Scientist: The target is D-ribose pyranase from Spiroplasma helicoides, or possibly one domain of it, and the binder is an antibody Fv.

Target sequence: MLKSNFINSNILEVVSKMGHFDTICICDAGLPIPKEVVRIDLSYVKGKPPFLDLVNSFAEIFSFQKVILASEIKTENSENLNALKKIIDPNKMEFLPHEDFKKLTKNCVAIIRTGECTKFSNIILESGVNF

Starting design: VH: EVQLQQSGPELVQPGASVKISCKTSGYTSIRDWTHWVKQSHGKSLEWIGGIFPAIDYTSYKQSFKDKATLTVDKSSSTAYMELNSLTSEDSAVYYCATEKFHYWGQGTLVTVSA VL: DILLTQSPAILSVSPGERVSFSCRASQSVDDDLHWFQQRINGSPRLLIEYATKLASGIPSRFSGSGSGTDFTLTINSVESEDIADYYCQQSFGEPLTFGSGTKLEIK

Backbone model:
Amino acid sequence: MLKSNFINSNILEVVSKMGHFDTICICDAGLPIPKEVVRIDLSYVKGKPPFLDLVNSFAEIFSFQKVILASEIKTENSENLNALKKIIDPNKMEFLPHEDFKKLTKNCVAIIRTGECTKFSNIILESGVNF
Amino acid sequence: EVQLQQSGPELVQPGASVKISCKTSGYTSIRDWTHWVKQSHGKSLEWIGGIFPAIDYTSYKQSFKDKATLTVDKSSSTAYMELNSLTSEDSAVYYCATEKFHYWGQGTLVTVSA
Amino acid sequence: DILLTQSPAILSVSPGERVSFSCRASQSVDDDLHWFQQRINGSPRLLIEYATKLASGIPSRFSGSGSGTDFTLTINSVESEDIADYYCQQSFGEPLTFGSGTKLEIK
Repeated sequence: MLKSNFINSNILEVVSKMGHFDTICICDAGLPIPKEVVRIDLSYVKGKPPFLDLVNSFAEIFSFQKVILASEIKTENSENLNALKKIIDPNKMEFLPHEDFKKLTKNCVAIIRTGECTKFSNIILESGVNF
Repeated sequence: EVQLQQSGPELVQPGASVKISCKTSGYTSIRDWTHWVKQSHGKSLEWIGGIFPAIDYTSYKQSFKDKATLTVDKSSSTAYMELNSLTSEDSAVYYCATEKFHYWGQGTLVTVSA
Repeated sequence: DILLTQSPAILSVSPGERVSFSCRASQSVDDDLHWFQQRINGSPRLLIEYATKLASGIPSRFSGSGSGTDFTLTINSVESEDIADYYCQQSFGEPLTFGSGTKLEIK
């Protein structure tokens, strides 16, 4: 049986195939997901699972060198941004306008949807190298 | 070690254009931000704009939107800034810098003669 | 645009003295305030990022404090190599902006 605390088979399948520079998105309940991108929908009711819970657990198993967020999070959801800064070194954070963030999601290998209902709770993680 | 090497000094006539290059070595991802900064003699630093090549996103300070054009050649790891319609007020040292401003080029002096 | 006001314009101190540089933002920038050193004929050099974090390779005599609108850079014991101009810069919002600078002179 898998020894990792992270057990979601759909996420683990995608992550095991990712190489350097590949990207994956974790999003709130409202983010539009392009039809051509793999959708991993974890939401079941409003607020569940929370965005920060998934990001925290995902960071334990995924080596990333950069993350991208919408600039609007700074003013519209500073609480979640401050919590993210406890999980992720601010030096790895890049900010783009939300409209440009959405364009970048088309390049992700998958988009993992949470039940998060607070504004701009969306993050793109770019794979680093762990060897 | 990351290094940003800028093109050499420029002496130009008013109304001309100049294109400054910024070549990155030791840095493994040209997909990241390149920022451009102006410093007139004896004055502070002024952000001109930045380019994020991963999605061809370019952002400019409003006062430079009609003055500067930022581009990147990914194959040569070289960023460019073109300044048009030069006046004496454009005489300055111009820097390129990496994401988060951890590394800076050596600067390019542009002198616009009267 | 977020205006950064640095004061004073010139600091003149003796070697070994403690010196502080002030930066005030026209609106809150949270902790997205960074400090740079520029020696004569040199490029800017990052000293402090995110208000308080010492950048890699920077001596521990440098420190930063503050949040929101009021920020301070401190050199505990000034050395002769610290002769430079010092700038604050905010990354909270575009356009990114720099302060007017403070020149440090050593007597």

Where does the antibody sit?

Colleague: On a patch of strands, helices and loops, with charged and hydrophobic side chains. All structures and outcomes here are computed predictions, untested by experiment. Numbering runs sequentially along each chain, with HC and LC marking the antibody's heavy and light chains. The baseline is the best design so far.

Scientist: Summarise the predicted effect of HC Y57D on binding.

Colleague: Greatly reduced binding. In CDR-H2, the tyrosine rests against target L96, P97 and D100. With aspartate, the antibody has no reliable placement, probably because the ring's broad contact is gone.

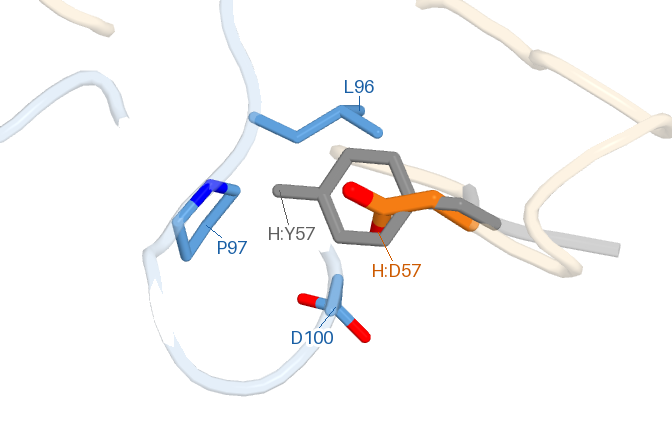
HC Y57D laid onto the earlier pose, with the old side chain gray, the new one orange, and target L96, P97 and D100 blue. Throughout, dashed lines are the polar contacts of just the one model drawn; the description keeps to bonds found in a majority of the models.

Scientist: Would HC K100D lose grip on the target?

Colleague: Yes, its predicted grip loosens sharply. This CDR-H3 lysine touches target N91 and hydrogen-bonds to the M93 backbone. Aspartate leaves the pose uncertain, perhaps because it brings negative charge near target E94.

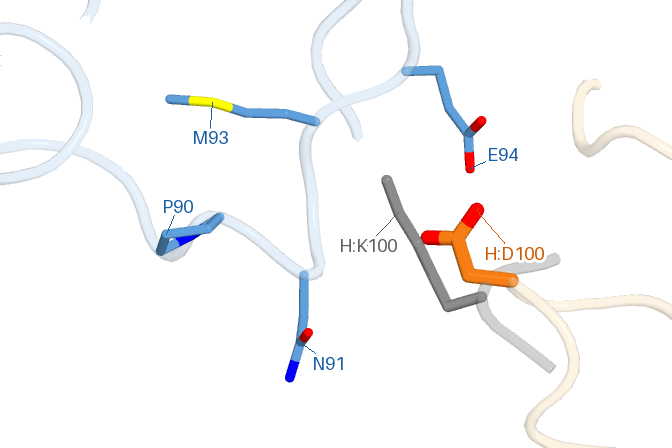
HC K100D with target P90, N91, M93 and E94.

Scientist: How does LC Y50K stack up against the baseline?

Colleague: Far behind in predicted binding. The CDR-L2 tyrosine lies against target P90 and hydrogen-bonds to its backbone. The lysine variant finds no convincing pose. Aromatic rings stack well on proline, which a flexible, charged chain probably cannot match.

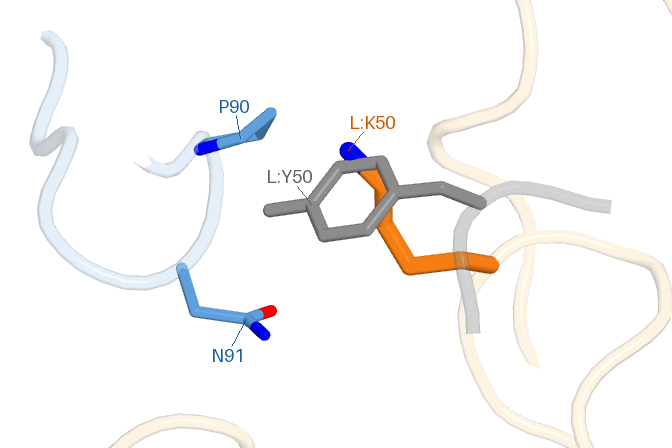
LC Y50K with target P90 and N91.

Scientist: Does HC Y57K push affinity up or down?

Colleague: Far down, in the prediction. Lysine could in principle pair with target D100, yet it gives no dependable pose. A complementary charge apparently cannot replace the ring over L96 and P97.

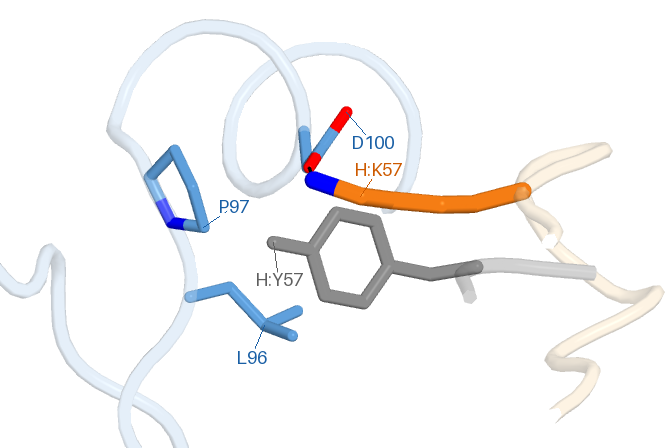
HC Y57K with target L96, P97 and D100.

Scientist: What is the binding consequence of HC E99P?

Colleague: Predicted binding is essentially unaltered. The CDR-H3 glutamate touches target E94, putting like charges together, while proline makes no lasting contact. Relieving repulsion may offset losing the contact.

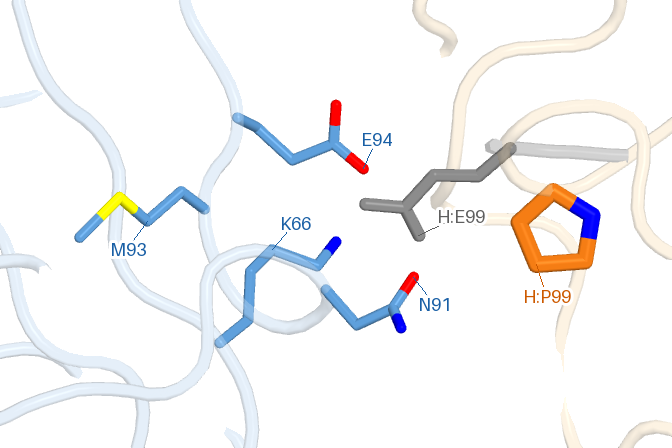
HC E99P with target K66, N91, M93 and E94.

Scientist: Would the grip loosen with HC Y57E?

Colleague: Yes, the modelled grip is much weaker, again without a trustworthy pose. Charges of both signs fare badly here, which points to the lost packing on target L96, P97 and D100.

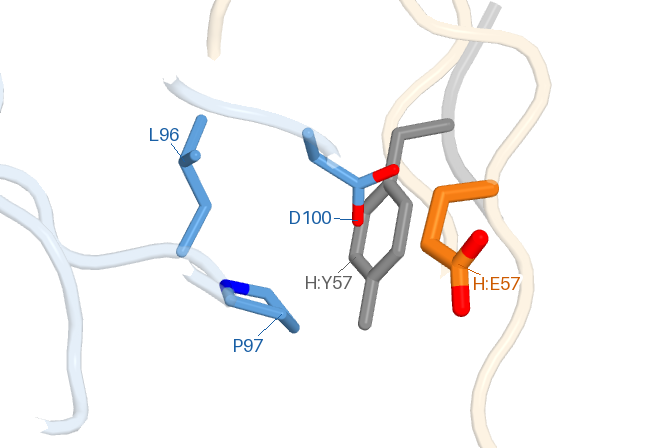
HC Y57E with target L96, P97 and D100.

Scientist: Where does LC F92W stand against the baseline?

Colleague: Behind it in predicted binding. In CDR-L3, phenylalanine lies against target K74 and T75. Tryptophan keeps the T75 contact and the backbone hydrogen bond to K74, but no longer packs against that lysine. The larger ring may fit less snugly.

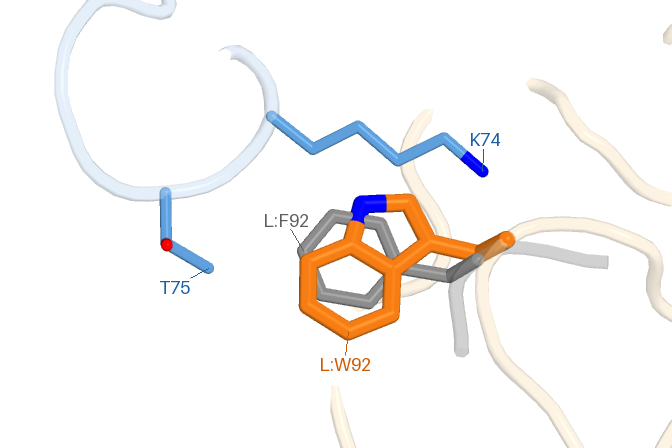
LC F92W with target K74 and T75.

Scientist: Which way does HC D56N move affinity?

Colleague: Up, by the prediction, so it joins the baseline. Neither residue at this CDR-H2 position holds a steady target contact, so contacts don't explain the gain. Removing a negative charge from a loop facing target D100 might help.

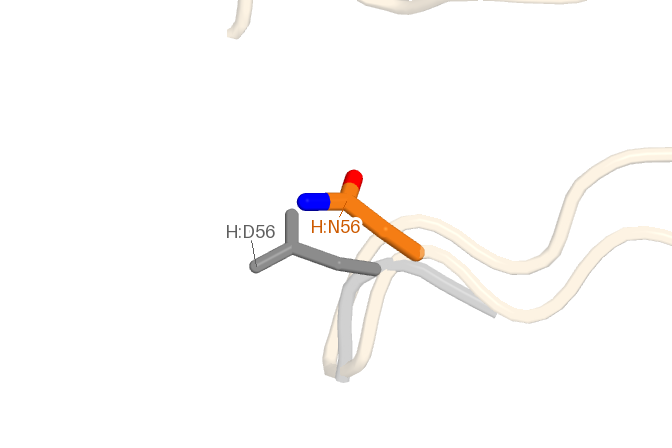
HC D56N, with no target residue close enough to draw.

Scientist: Sum up what LC S91A does to binding.

Colleague: It reduces predicted binding. Both serine and alanine hydrogen-bond to target K74 through their backbone, leaving the drop unexplained. The hydroxyl may help shape CDR-L3.

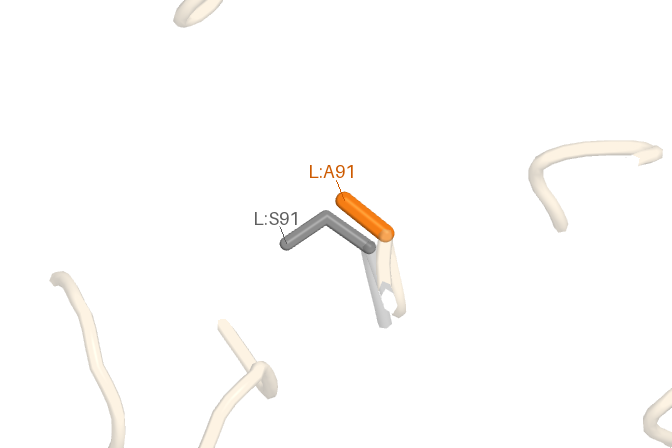
LC S91A, with no target residue near enough to show.

Scientist: Would HC R31Y lose grip?

Colleague: No, its predicted grip tightens, and it is carried forward. The CDR-H1 arginine touches target F21, forms a salt bridge with E126 and hydrogen-bonds to K66 through its backbone. Tyrosine instead nestles against target T23, I68, L104 and E126, a partly hydrophobic surface that probably suits a ring.

Other contacts shift too. HC Y27 meets target F21, HC S29 hydrogen-bonds to E126 and HC D32 packs against K66, while HC W33 loses its hydrogen bond to E94.

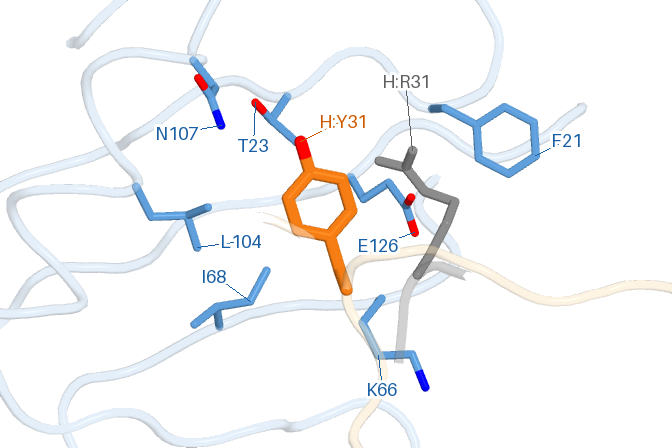
HC R31Y, the old binder laid onto the new pose, with target residues including F21, T23, I68, L104 and E126.

Scientist: How does HC Y27R compare with that baseline?

Colleague: Roughly level in predicted binding, so tyrosine stays. It touches target H20, F21 and Q65 and hydrogen-bonds to Q65, whereas arginine keeps only F21. Those other CDR-H1 contacts seem to add little.

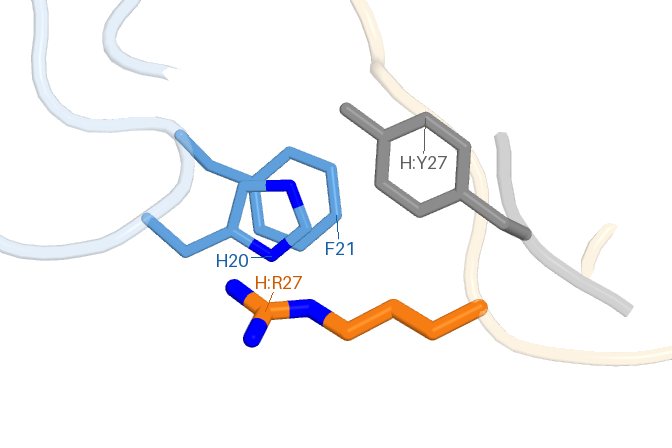
HC Y27R, the old binder laid onto the new pose, with target H20 and F21.

Scientist: What's your view of HC D32S, affinity up or down?

Colleague: Predicted affinity goes up, making this the baseline. The CDR-H1 aspartate forms a salt bridge with target K66 but also sits near the negative E94. Serine hydrogen-bonds to K66, and HC W33 gains a backbone hydrogen bond to E94. A neutral hydroxyl plausibly satisfies the lysine without repelling the glutamate.

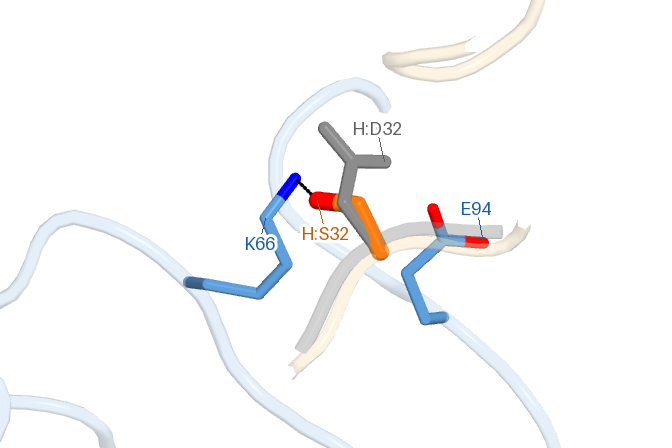
HC D32S with target K66 and E94.

Scientist: What does HC F52I mean for binding?

Colleague: Weaker predicted binding. The CDR-H2 phenylalanine spans target L96 and L104, but isoleucine reaches only L96. HC W33 also loses its L96 contact, though HC S29 gains one with K66. The ring probably fills out a hydrophobic cluster.

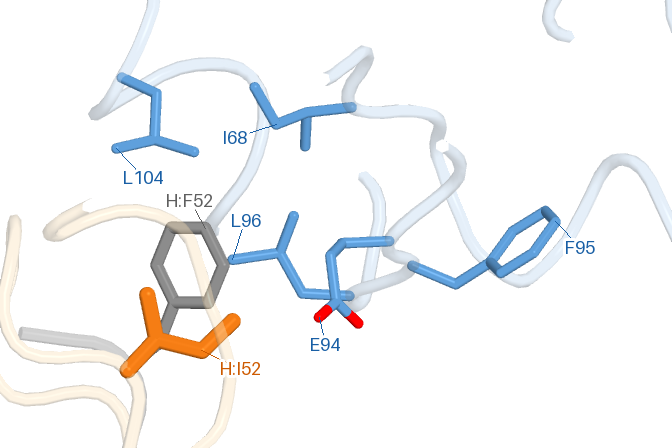
HC F52I with target I68, E94, F95, L96 and L104.

Scientist: Would HC T28G cost any grip?

Colleague: No, the computed grip stays about the same, and threonine remains. It only grazes target F21 from CDR-H1, and glycine makes no steady contact, so there seems little to lose.

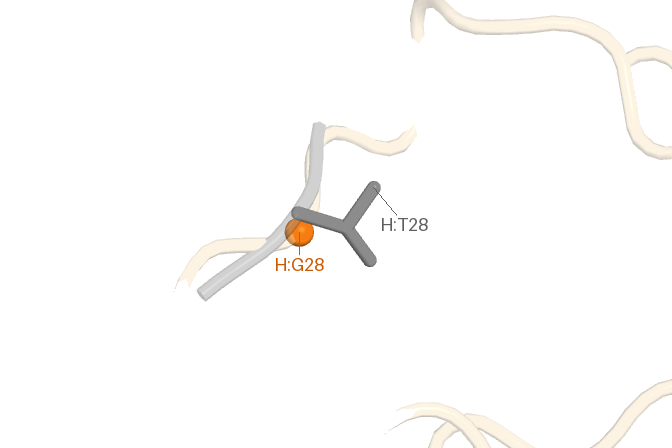
HC T28G, with no target residue within drawing range.

Scientist: How does HC K100V measure up to the baseline?

Colleague: About level in predicted binding, so lysine stays. Here it lies along target N91, M93 and E94, hydrogen-bonding to the M93 backbone. Valine merely brushes them, while HC H102 gains packing on N91. The positive charge looks dispensable, suggesting that aspartate's trouble is its own charge, although that variant has an earlier baseline.

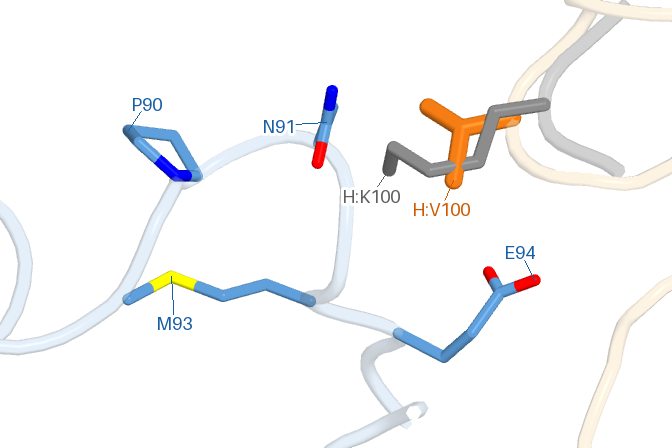
HC K100V with target P90, N91, M93 and E94.

Scientist: Does LC Y50W raise or lower affinity?

Colleague: Neither, the prediction suggests, so tyrosine is kept. Tryptophan still covers target P90, adds contact with K85, and trades the P90 backbone hydrogen bond for one to N91. Set beside lysine, this suggests that an aromatic face is what counts.

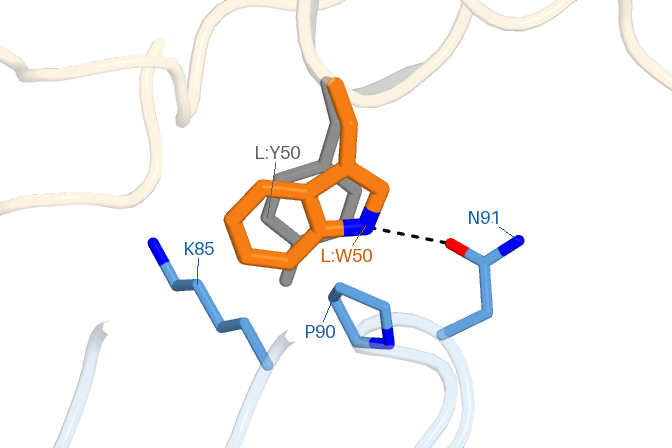
LC Y50W with target K85, P90 and N91.

Scientist: Which design is best overall?

Colleague: The one with the substitutions HC D56N, HC R31Y and HC D32S. Its predicted binding is far better than the start's, and its interface is modelled with confidence.

Final design: VH: EVQLQQSGPELVQPGASVKISCKTSGYTSIYSWTHWVKQSHGKSLEWIGGIFPAINYTSYKQSFKDKATLTVDKSSSTAYMELNSLTSEDSAVYYCATEKFHYWGQGTLVTVSA VL: DILLTQSPAILSVSPGERVSFSCRASQSVDDDLHWFQQRINGSPRLLIEYATKLASGIPSRFSGSGSGTDFTLTINSVESEDIADYYCQQSFGEPLTFGSGTKLEIK

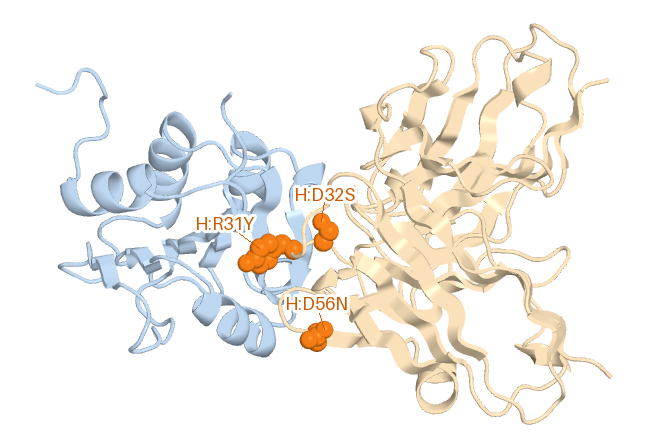
The whole final complex, with the target pale blue, the binder pale orange and side chains that differ from the start as orange spheres.

Scientist: So what does this target want from a binder?

Colleague: The predictions favor aromatic rings on its hydrophobic surfaces: HC Y31 against target I68 and L104, HC F52 across L96 and L104, HC Y57 over L96 and P97, and tyrosine or tryptophan at LC 50 against P90. They also favor a small, neutral hydrogen-bonding side chain at HC 32, beside target K66 and E94, and asparagine over aspartate at HC 56. Near target K74, they prefer keeping LC S91 and LC F92.

Modelled salt bridges complete the interface, joining HC E99 to target K66, LC D31 to K85, LC D32 to K74 and LC K53 to D89, though the variants don't establish their worth. HC 27 and HC 28 appear tolerant, and HC 100 accepts valine.

The predictions argue against charged replacements at HC 57, lysine at LC 50, aspartate at HC 100, a smaller side chain at HC 52 and a bulkier ring at LC 92.